# Swapping side chains on a nanobody against the ferric uptake regulation protein

The starting design is a 121-residue nanobody modelled against the ferric uptake regulation protein from Alphaproteobacteria. All structures and binding outcomes here are computed, not measured.

Target sequence: MQADVLAVLQRRGAPMSAYEVLDQLRDGNPRLAPPTIYRALAALIESGSVHRLESLKAFVACRGERHRHVPIFSICEECGTVEEAVSRRITNELSRIAGQSGFAPVRHVIEVHGQCARCESKEAPA

Starting nanobody: EVQLVESGGGVVQPGGSLRLSCAASGFKISNYILFWYRQAAGIERELIASIIPLRYTYYVDSVKGRFTISRDNSENTMYLQMNSLRAEDTGLYYCAAEDIRSEELFRLDYWGQGTLVTVSS

The predicted pose of the binder on its target:
């Protein structure tokens, strides 16, 4: 099941909700239940193969790097392309700013929404 | 009180078009994943389309290219434009919503009452 979920996410190349993943897999297994998908996603997130995008409540396959760093996601609002980057300077600056008030950061979620270069040439729907 | 109210259903000939609306009250749709489900007689509800808070959309293969989901956050309303309708599209159409801020998956907290679409010659 984990492999099937990961394959769906990899083939799509864009964020999918848990319901969309379930629907895709039900073509091959009509009796597939929501708890099975939930557990597979949880395991894939724990192993670092899948990321949950908190701003969308949706999931993407990881681009293959081990995640010992806080990822920075750039999400295209038009096509759904998600780019992943790492910057210790950015995460250090966020921790420094939070620390000015005595706040102790535990976890970073860094998601940037915008347009990818391909979609930028199609700007301005009315 | 939180409500989702569908409208726009009706009787239409094959090849025709309908536009469904899903008006939300008691919450802002901007923080939700929105869904359209369809239920034909004797069949369980099936997901047909969804839209994540931005513009990213998903469609099942049977409606892809014929149906368009959209949202208007300022009107707090979701839409389903249905073109090239077929007899197999006949059924009760529901909108549903899932809060993006909730950690819980597969919890559609809000459902509409449904709007009937009949495609017949």
């Amino acid at each position: 099941m984990q492999a099937d979920v990961l394959a769906v996410l990899q083939r799509r190349g864009a964020p999918m909700s848990a319901y969309e993943v379930l629907d895709q897999l039900r073509d091959g297994n009509p009796r597939l239940a929501p708890p099975t998908i939930y557990r597979a996603l949880a395991a894939l997130i724990e192993s670092g193969s899948v990321h949950r995008l908190e701003s969308l409540k949706a999931f993407v396959a990881c681009r293959g790097e081990r995640h010992r760093h806080v990822p920075i996601f750039s999400i295209c609002e038009e096509c759904g392309t998600v780019e992943e980057a790492v910057s210790r300077r950015i995460t250090n600056e966020l921790s420094r700013i939070a620390g000015q008030s005595g706040f102790a950061p535990v976890r970073h979620v860094i998601e940037v929404h915008g347009q990818c270069a391909r979609c930028e040439s199609k700007e301005a729907p009315a | 009180e939180v409500q989702l109210v569908e409208s726009g259903g009706g009787v239409v000939q094959p090849g025709g078009s309908l536009r469904l609306s899903c008006a939300a009250s008691g919450f802002k749709i901007s923080n939700y994943i929105l869904f359209w489900y369809r239920q034909a007689a004797g069949i369980e509800r099936e997901l047909i389309a969804s839209i994540i808070p931005l513009r990213y959309t998903y469609y099942v293969d049977s409606v892809k290219g014929r149906f368009t989901i959209s949202r208007d956050n300022s009107e707090n309303t979701m839409y389903l434009q249905m073109n090239s309708l077929r007899a197999e599209d006949t059924g009760l159409y529901y909108c549903a919503a899932e809060d993006i801020r909730s950690e819980e998956l597969f919890r559609l907290d809000y459902w509409g009452q449904g709007t009937l679409v009949t495609v017949s010659s």

Numbering is sequential along each chain. The binder's CDR3 loop covers the helical surface around target Tyr19 and makes backbone hydrogen bonds to target Lys57, in a strand. CDR2 stretches from the target's Glu20, Asp23 and Gln24 across to its Leu56 and the loop holding Glu77.

## 1. I52R, L54K and L108I

Binder Ile52 and Leu54 touch target Leu56, Leu54 also reaches target Glu77 and His113, and binder Leu108 meets target Tyr19. Do I52R, L54K and L108I improve binding?

No, the prediction is roughly neutral, so the start remains the working design. Arg52 gains a salt bridge to target Glu20, Lys54 retains only Glu77, and Ile108 adds a backbone hydrogen bond to Tyr19. Gains and losses may cancel.

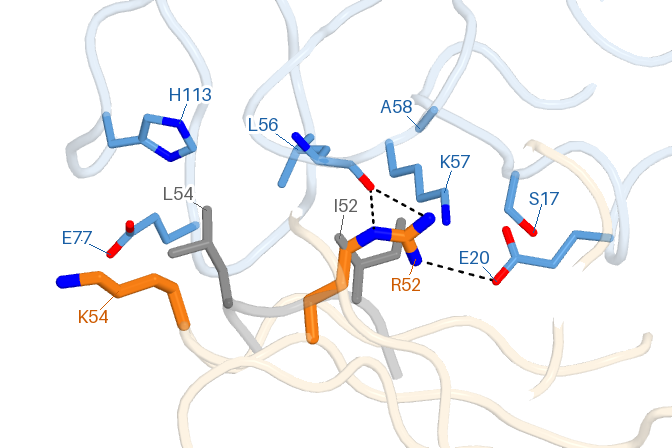
I52R and L54K near target Glu20, Leu56 and Glu77, with old side chains gray, new ones orange and target residues blue. Each close-up shows one of several predicted models, with close polar atoms joined by dashes; the text counts only contacts that most of the models share.

## 2. F106W

Binder Phe106 nestles among target Ala18, Tyr19, Leu22, Pro34 and Ile37. What is the call on F106W: keep, cut or indifferent?

Cut; predicted binding worsens sharply. The variant has no reliable placement on the target, perhaps because tryptophan's double ring is too large for this hydrophobic pocket.

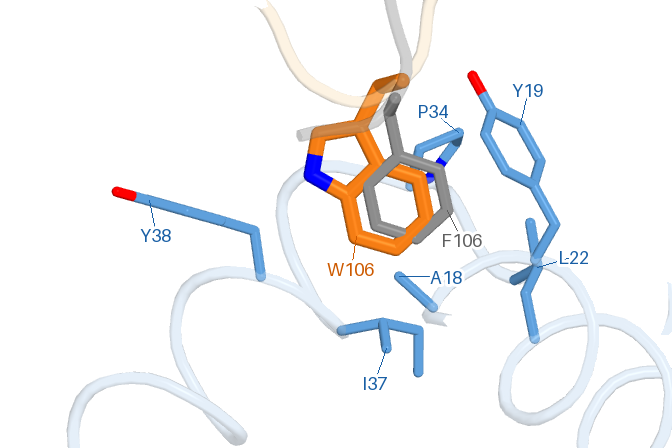
F106W among target Tyr19, Leu22, Pro34 and Ile37.

## 3. F106V

Does F106V, putting valine where the binder's ring meets that same pocket, undermine the working design?

Yes, severely in the prediction. No convincing bound arrangement emerges. Valine is hydrophobic but probably too short to fill the space.

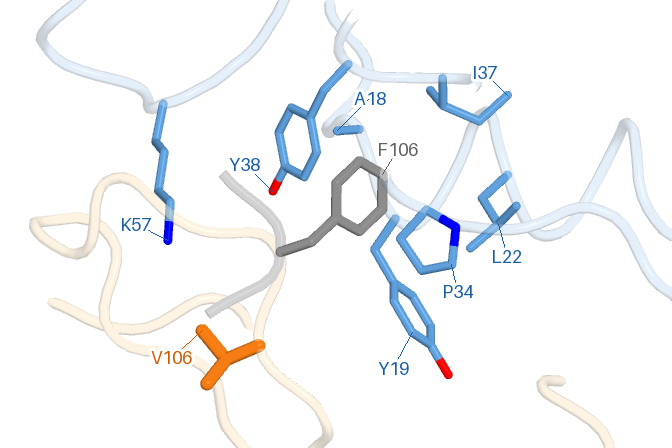
F106V with target Ala18, Tyr19, Leu22 and Ile37.

## 4. S102M

Binder Ser102 makes backbone hydrogen bonds to target Arg52 and Lys57. Does S102M improve binding?

No, it makes predicted binding worse and leaves the docking uncertain. A greasy side chain may be a poor neighbour for these charged residues.

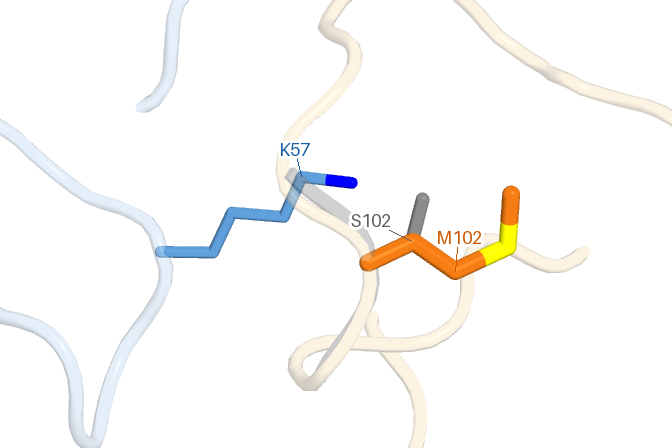
S102M beside target Lys57.

## 5. L105R

Binder Leu105 rests against target Ala18, Tyr38 and Phe59. Is L105R one to keep, one to cut, or a matter of indifference?

Indifferent; computed binding is about flat, and leucine stays. Arginine only grazes target Tyr19 and Tyr38, which suggests that close hydrophobic contact here is dispensable.

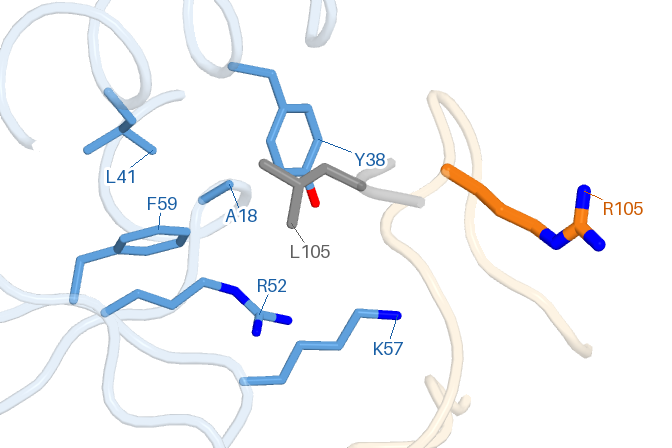
L105R near target Ala18, Tyr38 and Phe59.

## 6. L108I

Binder Leu108 leans on target Tyr19. Does L108I alone undermine what the working design does well?

No, it builds on it with a large predicted gain and is carried forward. Ile108 still touches Tyr19, while binder Glu98 gains a hydrogen bond to that tyrosine and binder Phe106 loses one. Branching closer to the backbone may improve the local fit. The result suggests that the two accompanying swaps in variant 1 offset this benefit.

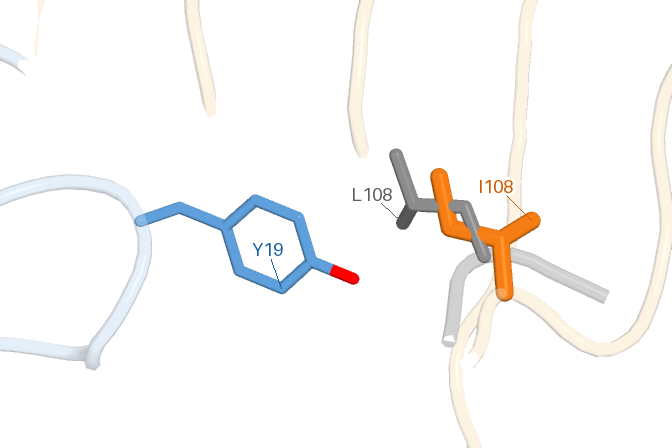
L108I beside target Tyr19.

## 7. L54K, Y58S and D99Q

Binder Leu54 touches target Leu56, Glu77 and His113. Binder Tyr58 hydrogen-bonds to target Asp23 and Gln24, and binder Asp99 has a backbone hydrogen bond to target Lys57. Do L54K, Y58S and D99Q improve binding?

No, predicted binding is far worse, with no dependable pose. Losing tyrosine's reach may matter, but the three effects cannot be separated.

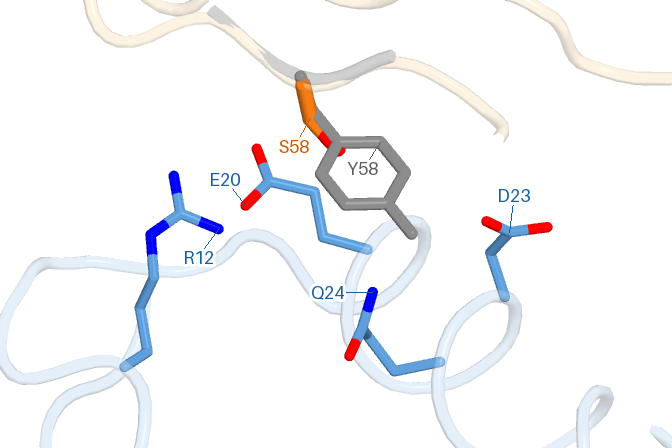
Y58S laid onto the earlier design's pose, near target Glu20, Asp23 and Gln24.

## 8. I100E, F106I and R107M

Binder Ile100 lies along target Ser55, Leu56 and Lys57. The binder's Phe106 fills the pocket, and its Arg107 makes a backbone hydrogen bond to target Tyr19. Keep, cut or indifferent for I100E, F106I and R107M?

Cut; modelled binding falls steeply, and the complex cannot be placed with confidence. Removing the ring could be enough, given F106V, though the other swaps may contribute.

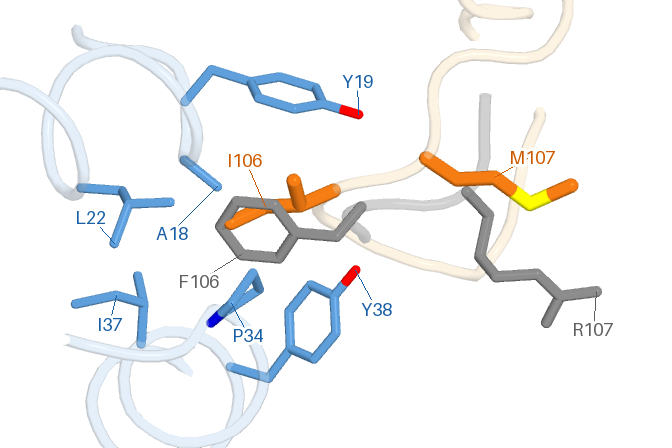
F106I and R107M near target Tyr19, Pro34 and Tyr38.

## 9. L54N, Y58N and S102G

The binder's Leu54 contacts target Leu56, Glu77 and His113, its Tyr58 lies on the target helix bearing Asp23, and its Ser102 bonds to target Arg52 and Lys57. Do L54N, Y58N and S102G undermine the working design?

Yes, the predicted loss is large, and no trustworthy pose remains. Reduced contact in CDR2 and a more flexible CDR3 are both possible causes.

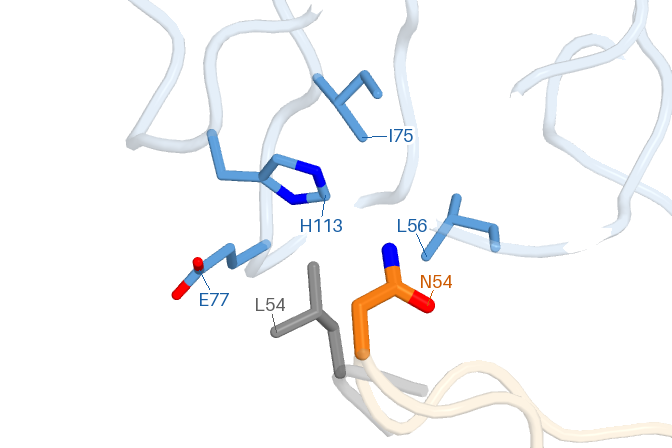
L54N laid onto the earlier design's pose, near target Leu56, Glu77 and His113.

## 10. F35P, E104I and F106L

Binder Phe35 touches target Tyr19, binder Glu104 has a backbone hydrogen bond to target Lys57, and binder Phe106 occupies the pocket. Do F35P, E104I and F106L improve binding?

No, they make computed binding much worse. Pro35 loses steady contact, Ile104 preserves the backbone bond, and Leu106 reaches target Tyr38 but misses Leu22. Proline may distort the binder's strand, and leucine may underfill the pocket.

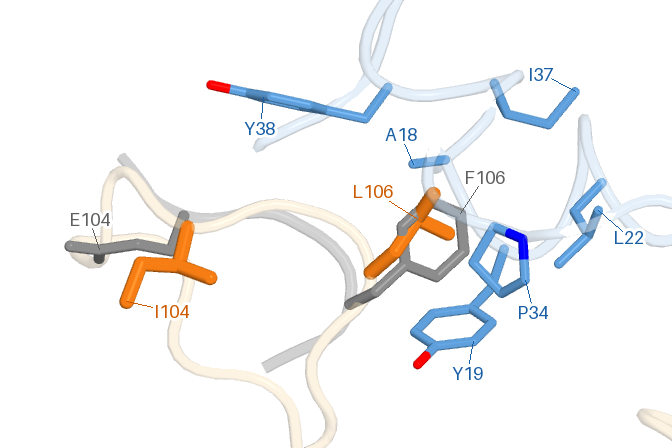
F106L and E104I with target Tyr19, Leu22 and Tyr38.

## 11. R55V

Binder Arg55 forms a salt bridge with target Glu78 in the starting model but has no steady partner in the working design. What is the call on R55V?

Keep; predicted binding improves, and this becomes the working design. Val55 only brushes the target from Glu77 to Gly80, while binder Ile52 gains contact with target Met16 and Ala58. Shedding a long, unpaired side chain may let CDR2 settle better.

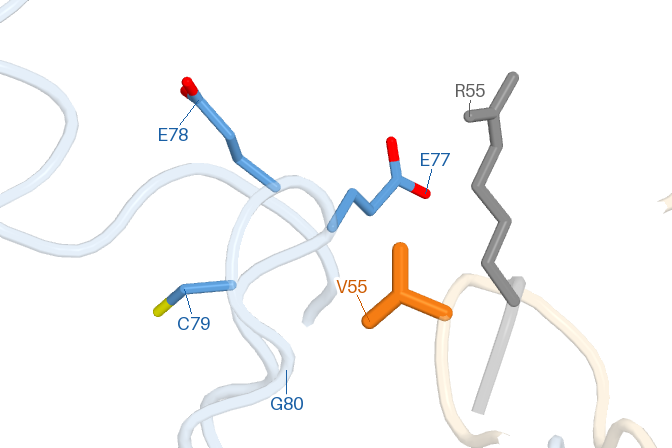
R55V beside target Glu77, Glu78, Cys79 and Gly80.

## 12. F106G

Binder Phe106 still spans the target pocket from Ala18 to Ile37. Does F106G undermine the working design?

Yes, expected binding drops heavily. Glycine makes a backbone hydrogen bond to target Tyr19 but replaces none of the ring's contacts, presumably leaving the pocket empty.

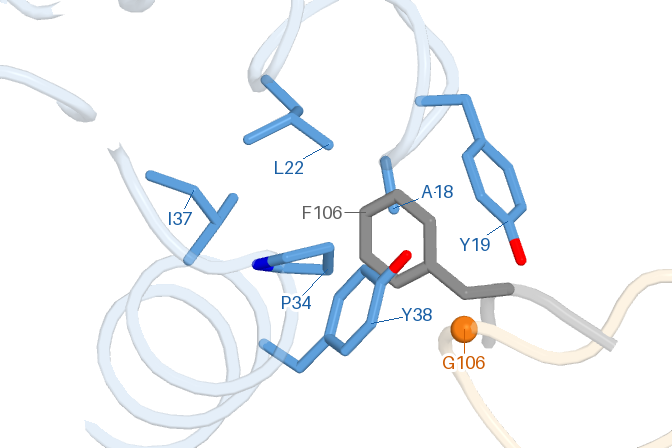
F106G among target Tyr19, Leu22, Pro34 and Ile37.

## 13. S102L

Binder Ser102 now has a side-chain hydrogen bond to target Lys57, besides backbone bonds to Arg52 and Lys57. Does S102L improve binding?

No, it makes predicted binding worse. Leucine retains only the backbone bond to Lys57. As with methionine, a nonpolar side chain seems ill suited here.

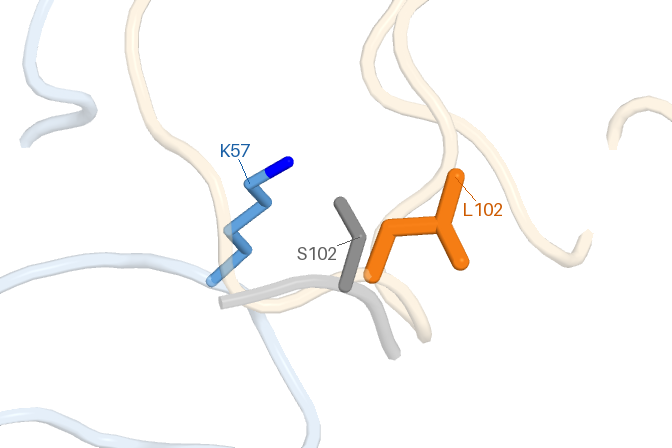
S102L beside target Lys57.

## 14. I52L, Y56W and S102Q

Binder Ile52 touches target Met16, Ser17, Leu56 and Ala58, and binder Tyr56 meets target Pro15, Leu56 and Gly80. Binder Ser102 bonds to target Arg52 and Lys57. Keep, cut or indifferent for I52L, Y56W and S102Q?

Keep; modelled binding improves, and all three join the working design. Leu52 touches Pro15 and Ala58, Trp56 adds target Ile75 while preserving a hydrogen bond to the Gly80 backbone, and Gln102 retains the backbone bond to Lys57. The broader ring may cover more hydrophobic surface, but no single swap can be credited.

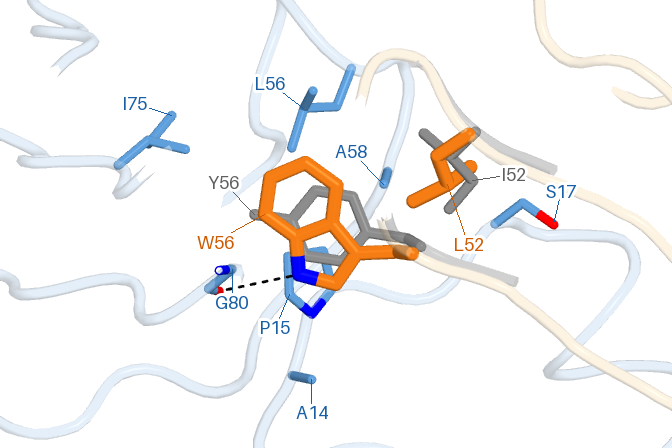
Y56W and I52L near target Pro15, Ala58, Ile75 and Gly80.

## 15. L52I, Y58I and E98D

Binder Leu52 touches target Pro15 and Ala58, and binder Tyr58 bonds to target Asp23 and Gln24. Binder Glu98 links target Tyr19 and Lys57 through a hydrogen bond and a salt bridge. Do L52I, Y58I and E98D undermine the working design?

Yes, the computed setback is large, with no credible docking. Isoleucine lacks tyrosine's hydroxyl and aspartate is shorter than glutamate, so polar links may fail at either site.

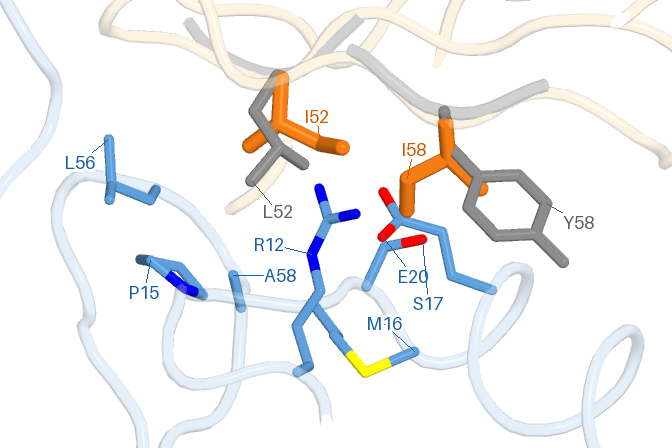
Y58I and L52I laid onto the earlier design's pose, near target Pro15, Glu20 and Ala58.

## 16. F106Y

Binder Phe106 contacts target Ala18, Tyr19, Leu22, Pro34 and Ile37. Does adding a hydroxyl through F106Y improve binding?

No, predicted binding is far worse. Tyrosine touches target Tyr19, Pro34 and Tyr38 but loses Ala18, Leu22 and Ile37. The pocket probably cannot accommodate the polar tip, forcing the ring aside.

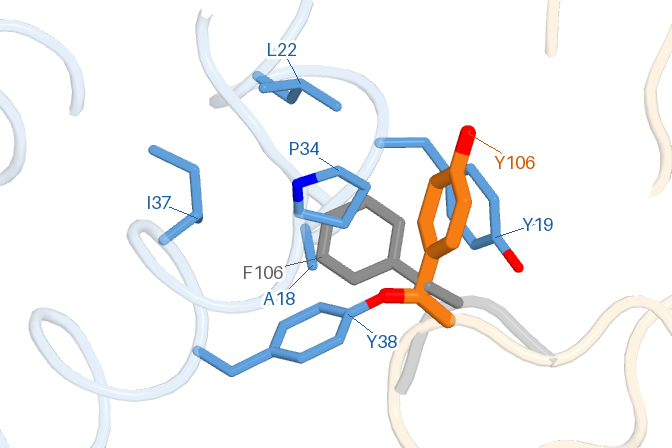
F106Y among target Tyr19, Leu22, Ile37 and Tyr38.

## 17. Y58Q

Binder Tyr58 lies across target Glu20, Asp23 and Gln24, hydrogen-bonding to the last two. What is the call on Y58Q?

Cut; expected binding worsens. Glutamine preserves the Glu20 contact and the Asp23 bond but loses Gln24, suggesting that polarity alone cannot replace the ring's surface and reach.

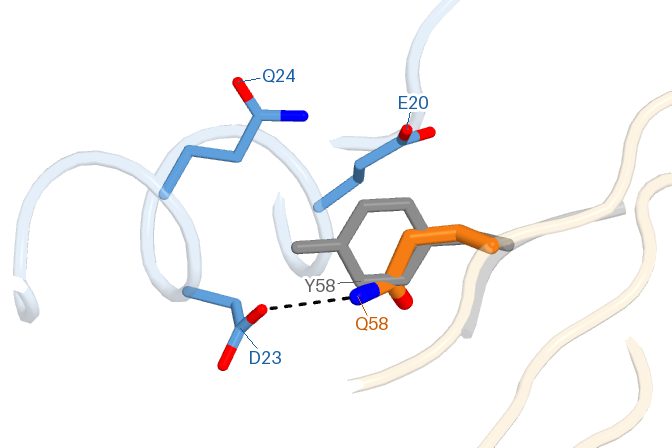
Y58Q beside target Glu20, Asp23 and Gln24.

## 18. F35Y, P53G and I100L

Binder Phe35 touches target Tyr19, binder Pro53 meets target Leu56, and binder Ile100 runs along target Ser55 to Lys57. Do F35Y, P53G and I100L undermine the working design?

Yes, predicted binding suffers greatly. Tyr35 adds a hydrogen bond to target Ser17, but Gly53 makes no steady contact and Leu100 loses Ser55. Glycine may loosen CDR2, although no swap is tested alone.

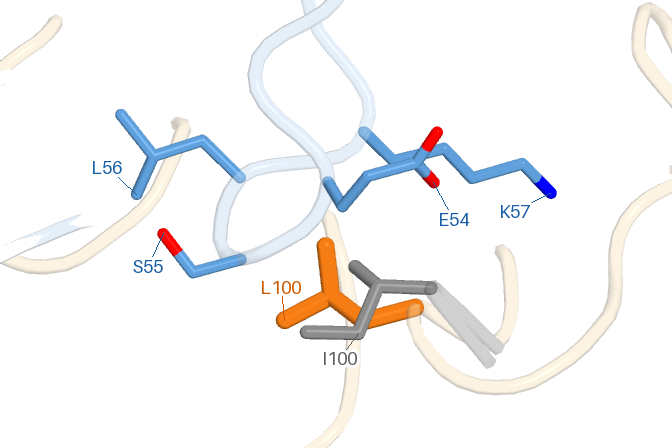
I100L beside target Ser55, Leu56 and Lys57.

## Which design comes out best?

Variant 14 ranks highest, combining I52L, R55V, Y56W, S102Q and L108I. Its predicted binding is far better than the start's, and its interface is modelled with confidence.

Final nanobody: EVQLVESGGGVVQPGGSLRLSCAASGFKISNYILFWYRQAAGIERELIASILPLVWTYYVDSVKGRFTISRDNSENTMYLQMNSLRAEDTGLYYCAAEDIRQEELFRIDYWGQGTLVTVSS

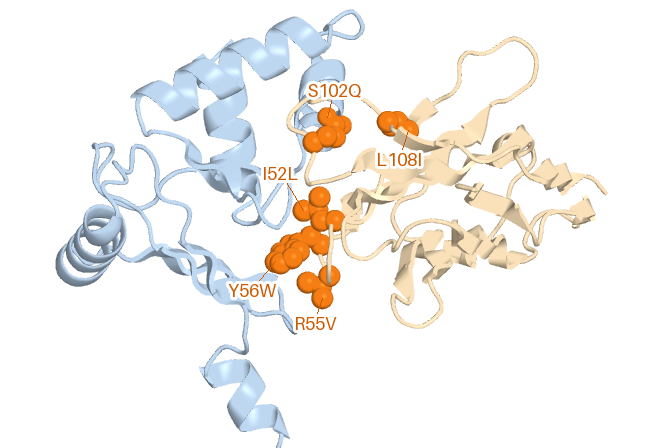
The final complex, with the target pale blue, the binder pale orange and side chains that differ from the start as orange spheres.

## What does this target want from a binder?

The predictions favor phenylalanine at binder position 106, in the hydrophobic pocket beside target Tyr19. Around that tyrosine they favor isoleucine over leucine at binder position 108, alongside the binder's Phe35 and Glu98. Glu98 also pairs with target Lys57, which CDR3 holds through backbone hydrogen bonds.

In the binder's CDR2, they favor tyrosine at 58 to reach target Asp23 and Gln24, and compact valine over arginine at 55. Binder Leu52, Trp56 and Gln102 are supported only as a set, while position 105 tolerates arginine.

The predictions argue against larger, smaller or hydroxyl-bearing side chains at binder position 106, greasy ones such as methionine or leucine at 102, and giving up the tyrosine at 58.